# Changes to a minibinder against a DUF1320 domain-containing protein

The target is a DUF1320 domain-containing protein from Microbacteriaceae.

Target sequence: MAIITTYATLEDIRMKAGFEKASNLADRHVREARRSAQAEIDSALAIRYTVPFVPVPEKIRTLTIKLAAYTLKHDAYGDVASQKALEALRKQLQDLADGDTPITDELGVDLSTSEGVAYDFGDQDRAFTIGQRF

Starting binder sequence: SSLAFKKKLKKNPELKKIYEKLMDIVKKEYPDEYDDMAGDFEFVVNLYPKSSAEVKAISAINFAFDGNPAAIKKMRKKLAQ

Modelled complex:
């Protein structure tokens, strides 16, 4: 239905990762990290929100930048700090999925679905895939 | 996976047709983006299964040419032909 776009630019991700001036990091790797971050966000939040987010809320843009940037840093350096940052971001993502903090539009309107848990079959691996099982 | 994606195309002729059209256009107009477009289309197909084949192709164009509205407009126009 809705035309989908990126949650964040390659430039913003490079800047957050500290690779804005590093010519040795190919755009393909940044593109892959962005895809991975967007997939992870949508997969986690589909239980509570209509995905994809259109327009993209600032909280979603920021989360995408951080997830992609720390993925790139962890892939490059294998460091504990980046690993812990990713764990913290994934915890934050789970808290958003649980409804602990609402994701809102620029006017402060809660974007969660009004009818409780919504199933978007983009995540077909769920244990709830029986006839009534949703 | 590339194998799982090829299986999806085999089972959905409408999706396969628009994918082949999209890839033919990008090969001719923006050959350096060919591999990235293929990756973006597969990503859109896997993540957003409910959208139409046409919306999937337009969305892949948006991913591949983010920040380049002229390329997006050109690709969308050629896809609609």

All structures and binding effects described here are computed, not observed in experiments.

## Design 1: F63Q

F63Q is predicted to be unfavorable for binding. In the parent sequence, F63 on binder helix 4 rests against target I4, T5, T6 and Q38. With glutamine, the binder cannot be placed reliably, which suggests that this patch needs a broad nonpolar face. F63 stays.

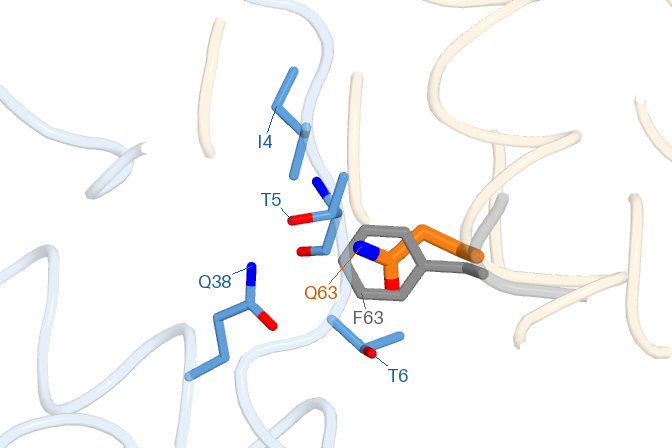
F63Q beside target I4, T5, T6 and Q38, with the old side chain in gray, the new one in orange and target residues in blue. Throughout, dashed lines are the polar contacts of just the one model drawn; the text goes by what most predictions agree on, which may be fewer bonds.

## Design 2: A64G

A64G, when placed in the parent sequence, leaves predicted binding about where it was. A64 in helix 4 hydrogen-bonds to target R31 through its backbone, and glycine does the same, so the methyl group appears dispensable. The change is not carried forward.

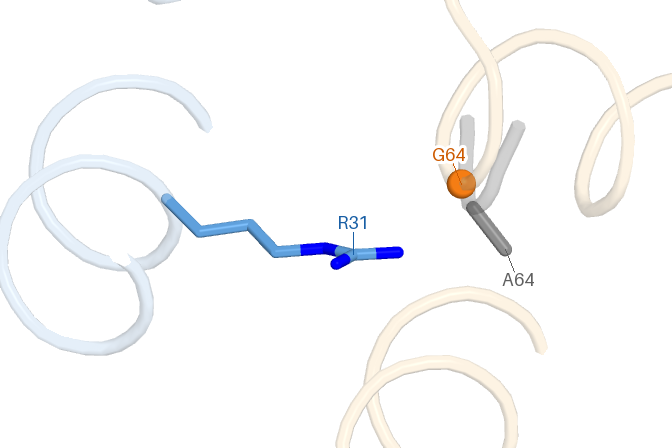
A64G with target R31.

## Design 3: Y48K

In the Y48K variant, predicted recognition of the target is much poorer. From a binder loop, Y48 lies against target I4 and P52 and hydrogen-bonds to target Q38 and D42. Lysine could in principle pair with D42, but the variant has no dependable binding mode, probably because a flexible chain cannot replace the ring. Y48 stays.

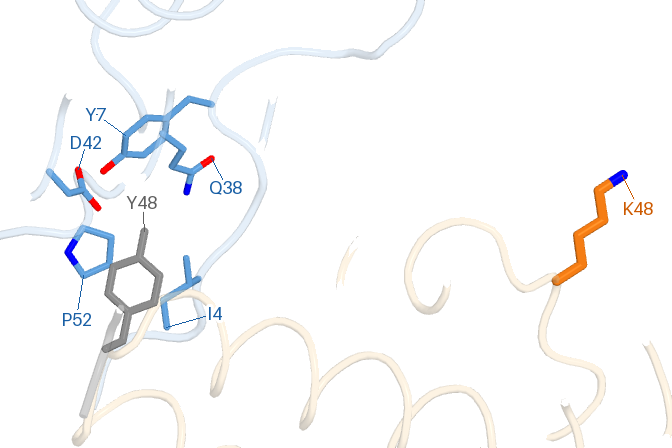
Y48K overlaid on the parent's pose, with target I4, Y7, Q38, D42 and P52.

## Design 4: D36Y and F63K

With D36Y and F63K, predicted binding weakens sharply. D36 in binder helix 3 forms salt bridges with target R28 and R31 and a backbone hydrogen bond to target R35. The changes remove that acid and put a charge in place of the F63 ring, leaving the complex uncertain. F63K is suspect given design 1, but the effects cannot be separated. Neither is kept.

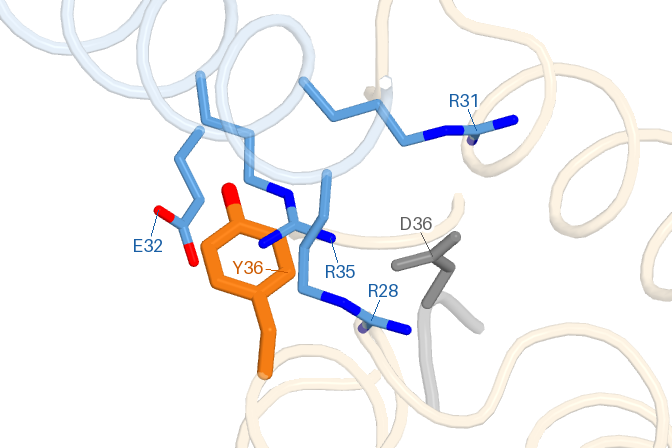
D36Y overlaid on the parent's pose, with target R28, R31, E32 and R35.

## Design 5: F43S

The predicted affinity conferred by F43S trails that of the parent sequence by a wide margin. F43 in helix 3 covers R35, Q38 and A39 on a target helix. Serine is probably too small and polar to cover this surface, and no trustworthy arrangement emerges. F43 stays.

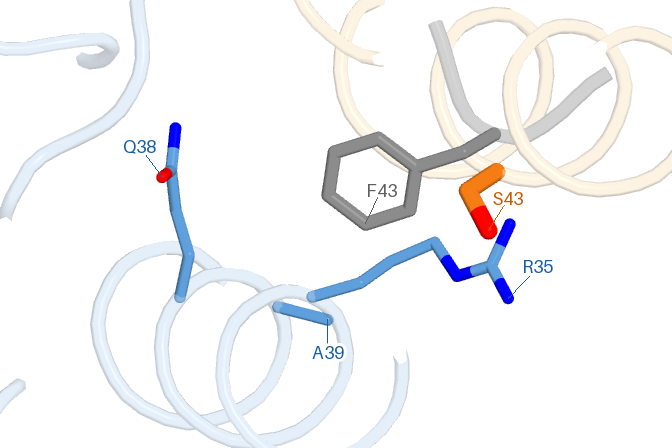
F43S with target R35, Q38 and A39.

## Design 6: V55A

V55A is predicted to be roughly neutral for binding. V55 in helix 4 only grazes target M1, A2 and I3, and alanine still brushes A2 and I3. Such a peripheral position seems to have little to lose. The parent sequence keeps V55.

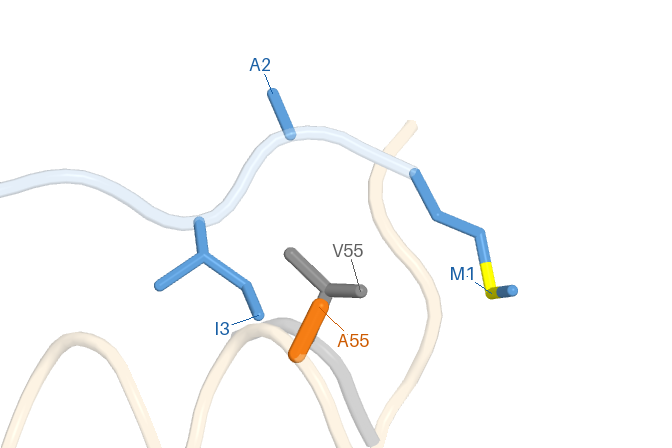
V55A with target M1, A2 and I3.

## Design 7: Y48Q

Placed in the parent sequence, Y48Q shifts predicted binding in a strongly unfavorable direction. Glutamine can form hydrogen bonds but has no ring to lay against target I4 and P52, and the binder's placement becomes unreliable. As with lysine, polar groups alone seem insufficient. The change is dropped.

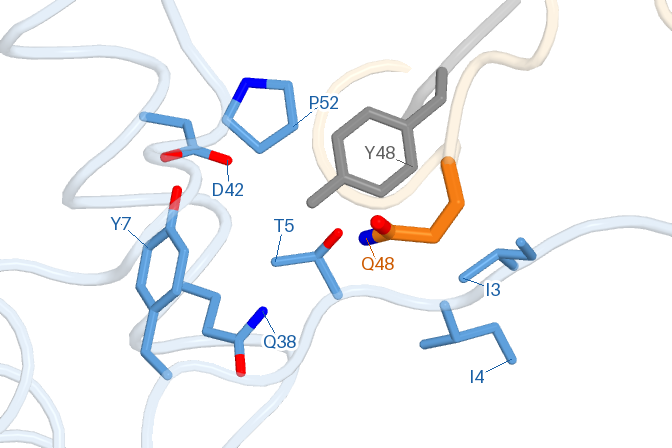
Y48Q with target I3, I4, T5, Y7, Q38, D42 and P52.

## Design 8: D36G and S59T

In the variant with D36G and S59T, predicted recognition of the target is essentially intact. G36 gives up the salt bridges to target R28 and R31 and only skims target R35. In helix 4, T59 still touches target I4 but lacks the hydrogen bond that S59 makes to its backbone. Binder I58 also loses contact with target I3, and binder F63 with target I4.

The contacts do not explain why these losses cost so little, though the result suggests that the D36 salt bridges are not essential. Neither change is kept.

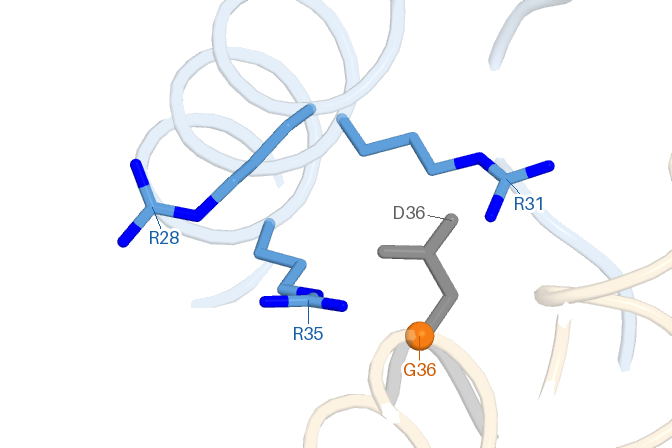
D36G with target R28, R31 and R35.

## Design 9: D66S

With D66S, predicted binding weakens greatly. D66, in the loop after binder helix 4, sits against target T6 and forms a salt bridge with target R34. Serine is shorter and uncharged, and the variant finds no convincing fit. This charge pair may anchor the edge of the interface. D66 stays.

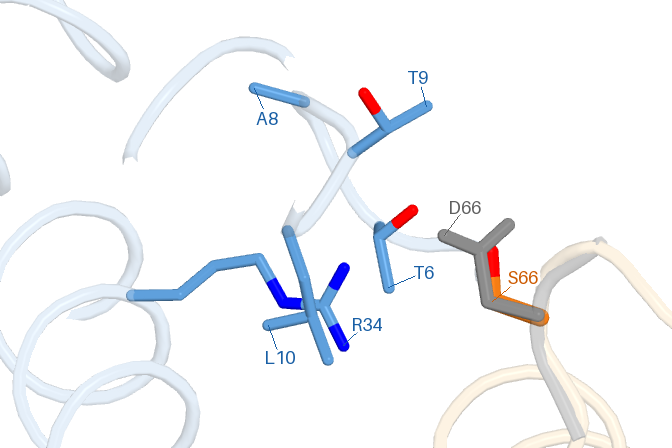
D66S overlaid on the parent's pose, with target T6, A8, T9, L10 and R34.

## Design 10: F43M

The affinity expected from F43M falls below that of the parent sequence. Methionine is nonpolar and does less harm than serine, yet the complex is still uncertain. Target R35, Q38 and A39 may need the flat shape of phenylalanine as well as its hydrophobicity. The change is dropped.

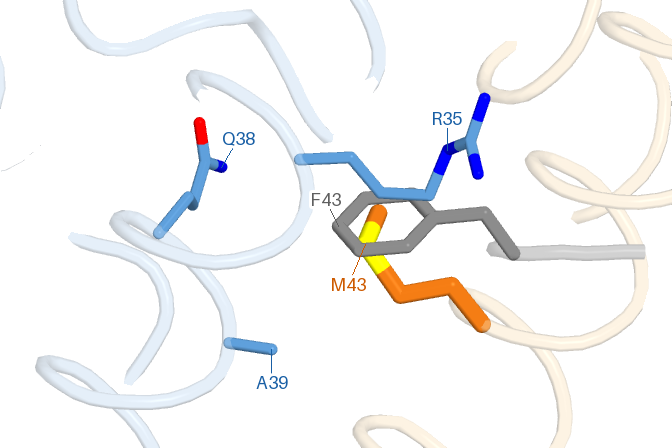
F43M with target R35, Q38 and A39.

## Design 11: D36F and D40F

Together, D36F and D40F are predicted to be highly unfavorable for binding. These helix 3 aspartates pair with target arginines, D36 with R28 and R31, and D40 with R35. Bulky, uncharged rings yield no reliable complex. Lost charge pairing or crowding could be responsible, and neither change can be blamed alone. Both aspartates remain.

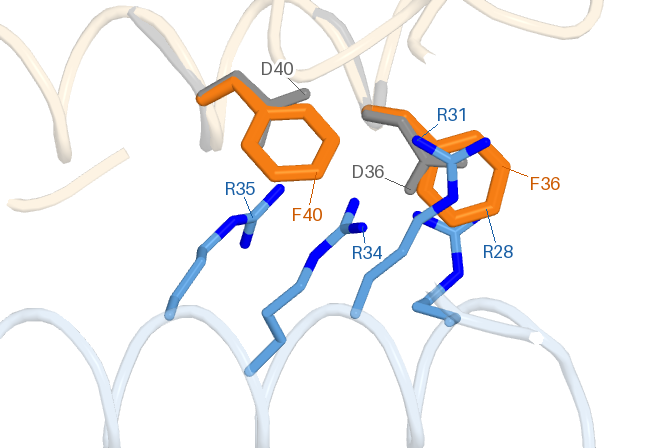
D36F and D40F overlaid on the parent's pose, with target R28, R31, R34 and R35.

## Design 12: N62M

N62M, when placed in the parent sequence, favorably shifts predicted binding. N62 in helix 4 hydrogen-bonds to the backbone of target I4 and leans on target T5. Methionine trades this for light contact along target I3, I4, T5 and T6. Elsewhere, binder K50 comes to rest against target D120 and gains a backbone hydrogen bond with it.

The benefit may come from a flexible nonpolar chain suiting this stretch or from the new K50 contact. This design becomes the parent sequence.

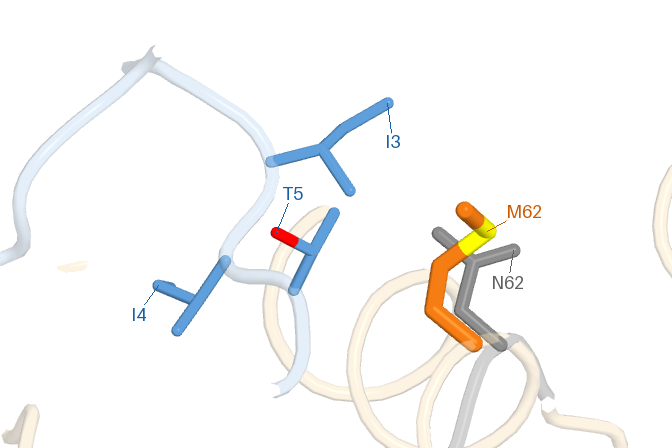
N62M with target I3, I4 and T5.

## Design 13: F43L and Y48R

In the variant with F43L and Y48R, predicted recognition is far poorer. The changes remove the ring over target R35 and A39 and the ring beside target I4 and P52, and the binder has no well-defined placement. Both positions are sensitive in earlier designs, so either change could account for this. Neither is kept.

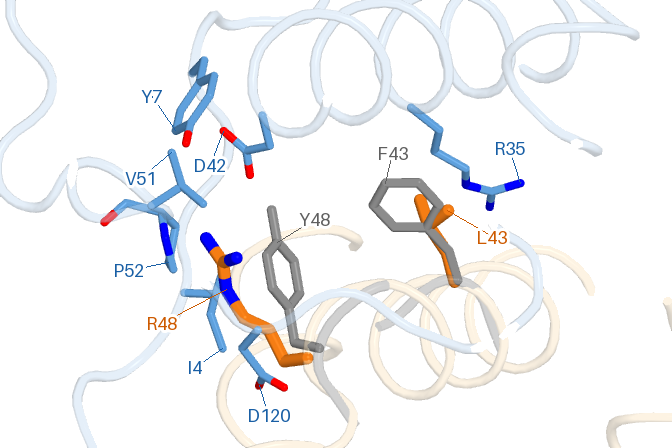
F43L and Y48R overlaid on the parent's pose, with target I4, Y7, R35, D42, V51, P52 and D120.

## Design 14: D40E

With D40E, predicted binding improves. In the current parent sequence, D40 forms salt bridges with target R31 and R35. Glutamate keeps these and also reaches target R34, while binder F63 gains a backbone hydrogen bond to target R31. The extra methylene probably lets the same charge serve more of the arginine cluster. D40E joins N62M in the parent sequence.

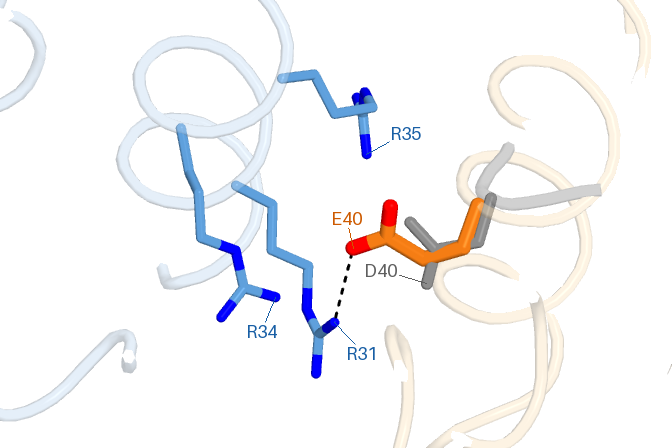
D40E with target R31, R34 and R35.

## Design 15: D36N and L47M

The predicted affinity conferred by D36N and L47M exceeds that of the parent sequence. N36 stays against target R31 but loses the salt bridge, again suggesting that position 36 needs no charge. Further along helix 3, M47 touches target A39 just as leucine does, and binder F43 regains contact with target Q38. Closer packing may help, but neither change can be credited alone. Both are carried forward.

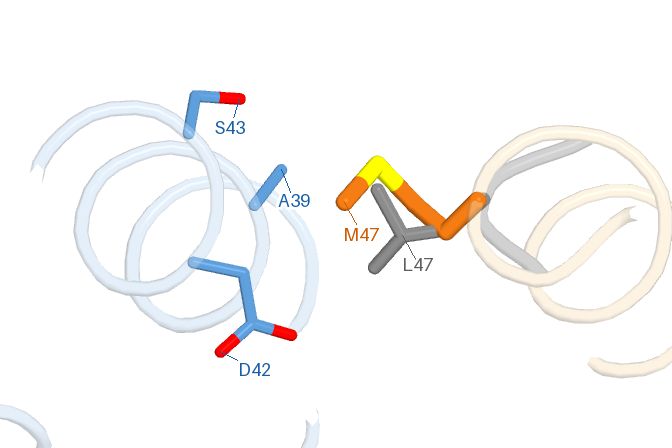
L47M with target A39, D42 and S43.

## Design 16: F43L

F43L on its own is predicted to be very unfavorable for binding. Leucine replaces the ring covering target R35, Q38 and A39, and the complex can no longer be modelled with confidence. Taken with serine and methionine, this points to a need for a broad aromatic face. F43 stays.

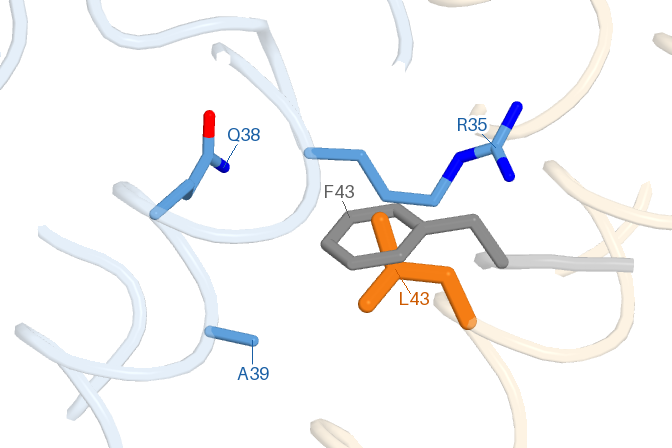
F43L with target R35, Q38 and A39.

## Design 17: S59R

Introduced into the parent sequence, S59R shifts predicted binding steeply downward. S59 sits close against target I4 and hydrogen-bonds to its backbone. With arginine, no dependable binding mode appears. Since threonine is tolerated in design 8 without that bond, bulk or charge is the likelier problem. S59 stays.

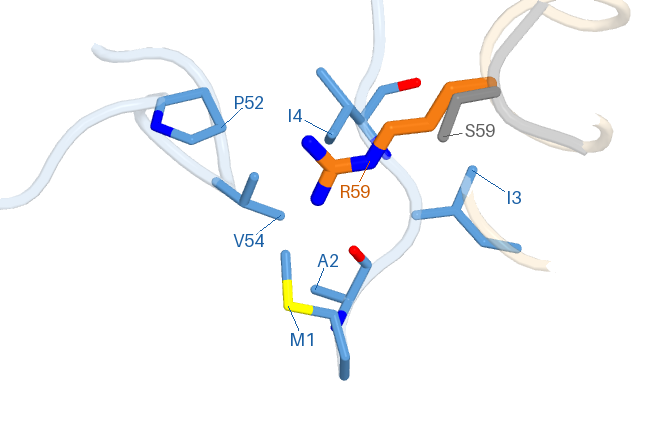
S59R overlaid on the parent's pose, with target M1, A2, I3, I4, P52 and V54.

## Design 18: F63N

In the F63N variant, predicted recognition is much poorer. F63 now combines its contacts on target I4, T5, T6 and Q38 with backbone hydrogen bonds to target R31 and R34. Asparagine leaves the complex uncertain, as glutamine does, and its shorter polar side chain presumably covers even less of the patch. The change is dropped.

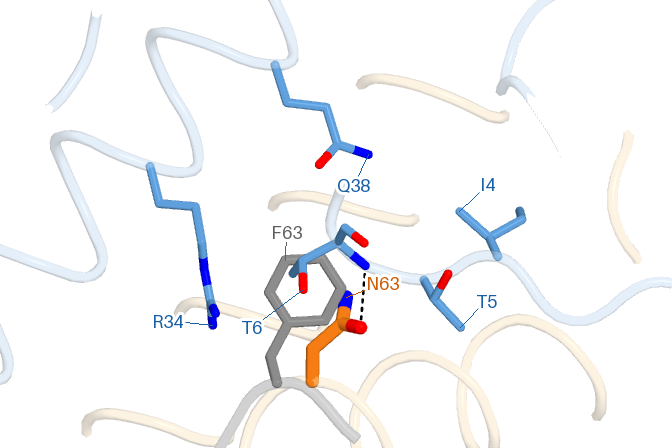
F63N with target I4, T5, T6, R34 and Q38.

## Design 19: K56Q

With K56Q, predicted binding improves. Neither lysine nor glutamine at this helix 4 position makes a lasting contact with the target. Elsewhere, binder M62 settles against target T5, while binder F43 loses contact with target Q38. These shifts do not clearly explain the gain, which may be an indirect effect of removing a positive charge. The change is kept.

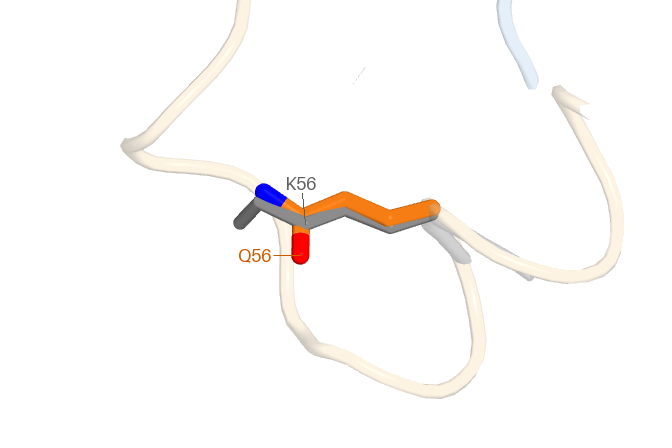
K56Q, with no target residue near enough to be drawn.

## The resulting binder

Design 19 is the best overall and carries D36N, D40E, L47M, K56Q and N62M. Its predicted binding is far better than that of the starting sequence, and its interface is modelled with confidence.

Final binder sequence: SSLAFKKKLKKNPELKKIYEKLMDIVKKEYPDEYDNMAGEFEFVVNMYPKSSAEVQAISAIMFAFDGNPAAIKKMRKKLAQ

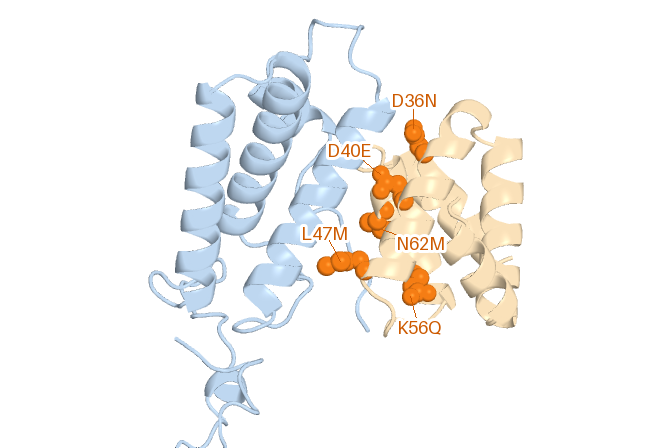
The final complex, with the target in pale blue, the binder in pale orange and side chains that differ from the start as orange spheres.

## What the predictions favor against this target

The predictions favor aromatic side chains at binder positions 43, 48 and 63. F43 covers target R35 and A39, and F63 covers target I4, T5, T6 and Q38. Y48 lies against target I4 and P52 while hydrogen-bonding to Q38 and D42. Every replacement tried at these positions lowers predicted binding, including the nonpolar leucine and methionine at 43.

The target's arginines favor well-placed acids. Binder E40 reaches R31, R34 and R35, and binder D66 pairs with R34. Binder E33 also pairs with R31, although it lies near the like charge of target D27 and is never varied. Position 36 can be neutral, and in the final model N36 hydrogen-bonds to target D27.

Beside the target's N-terminal stretch, the models favor a small residue at binder position 59 and methionine over asparagine at 62. Glutamine is preferred to lysine at 56, for unclear reasons, while 55 and 64 tolerate smaller residues. The changes to avoid are losing any of the aromatic anchors, removing the acid at 66, placing arginine at 59, and replacing both acids at 36 and 40 with rings.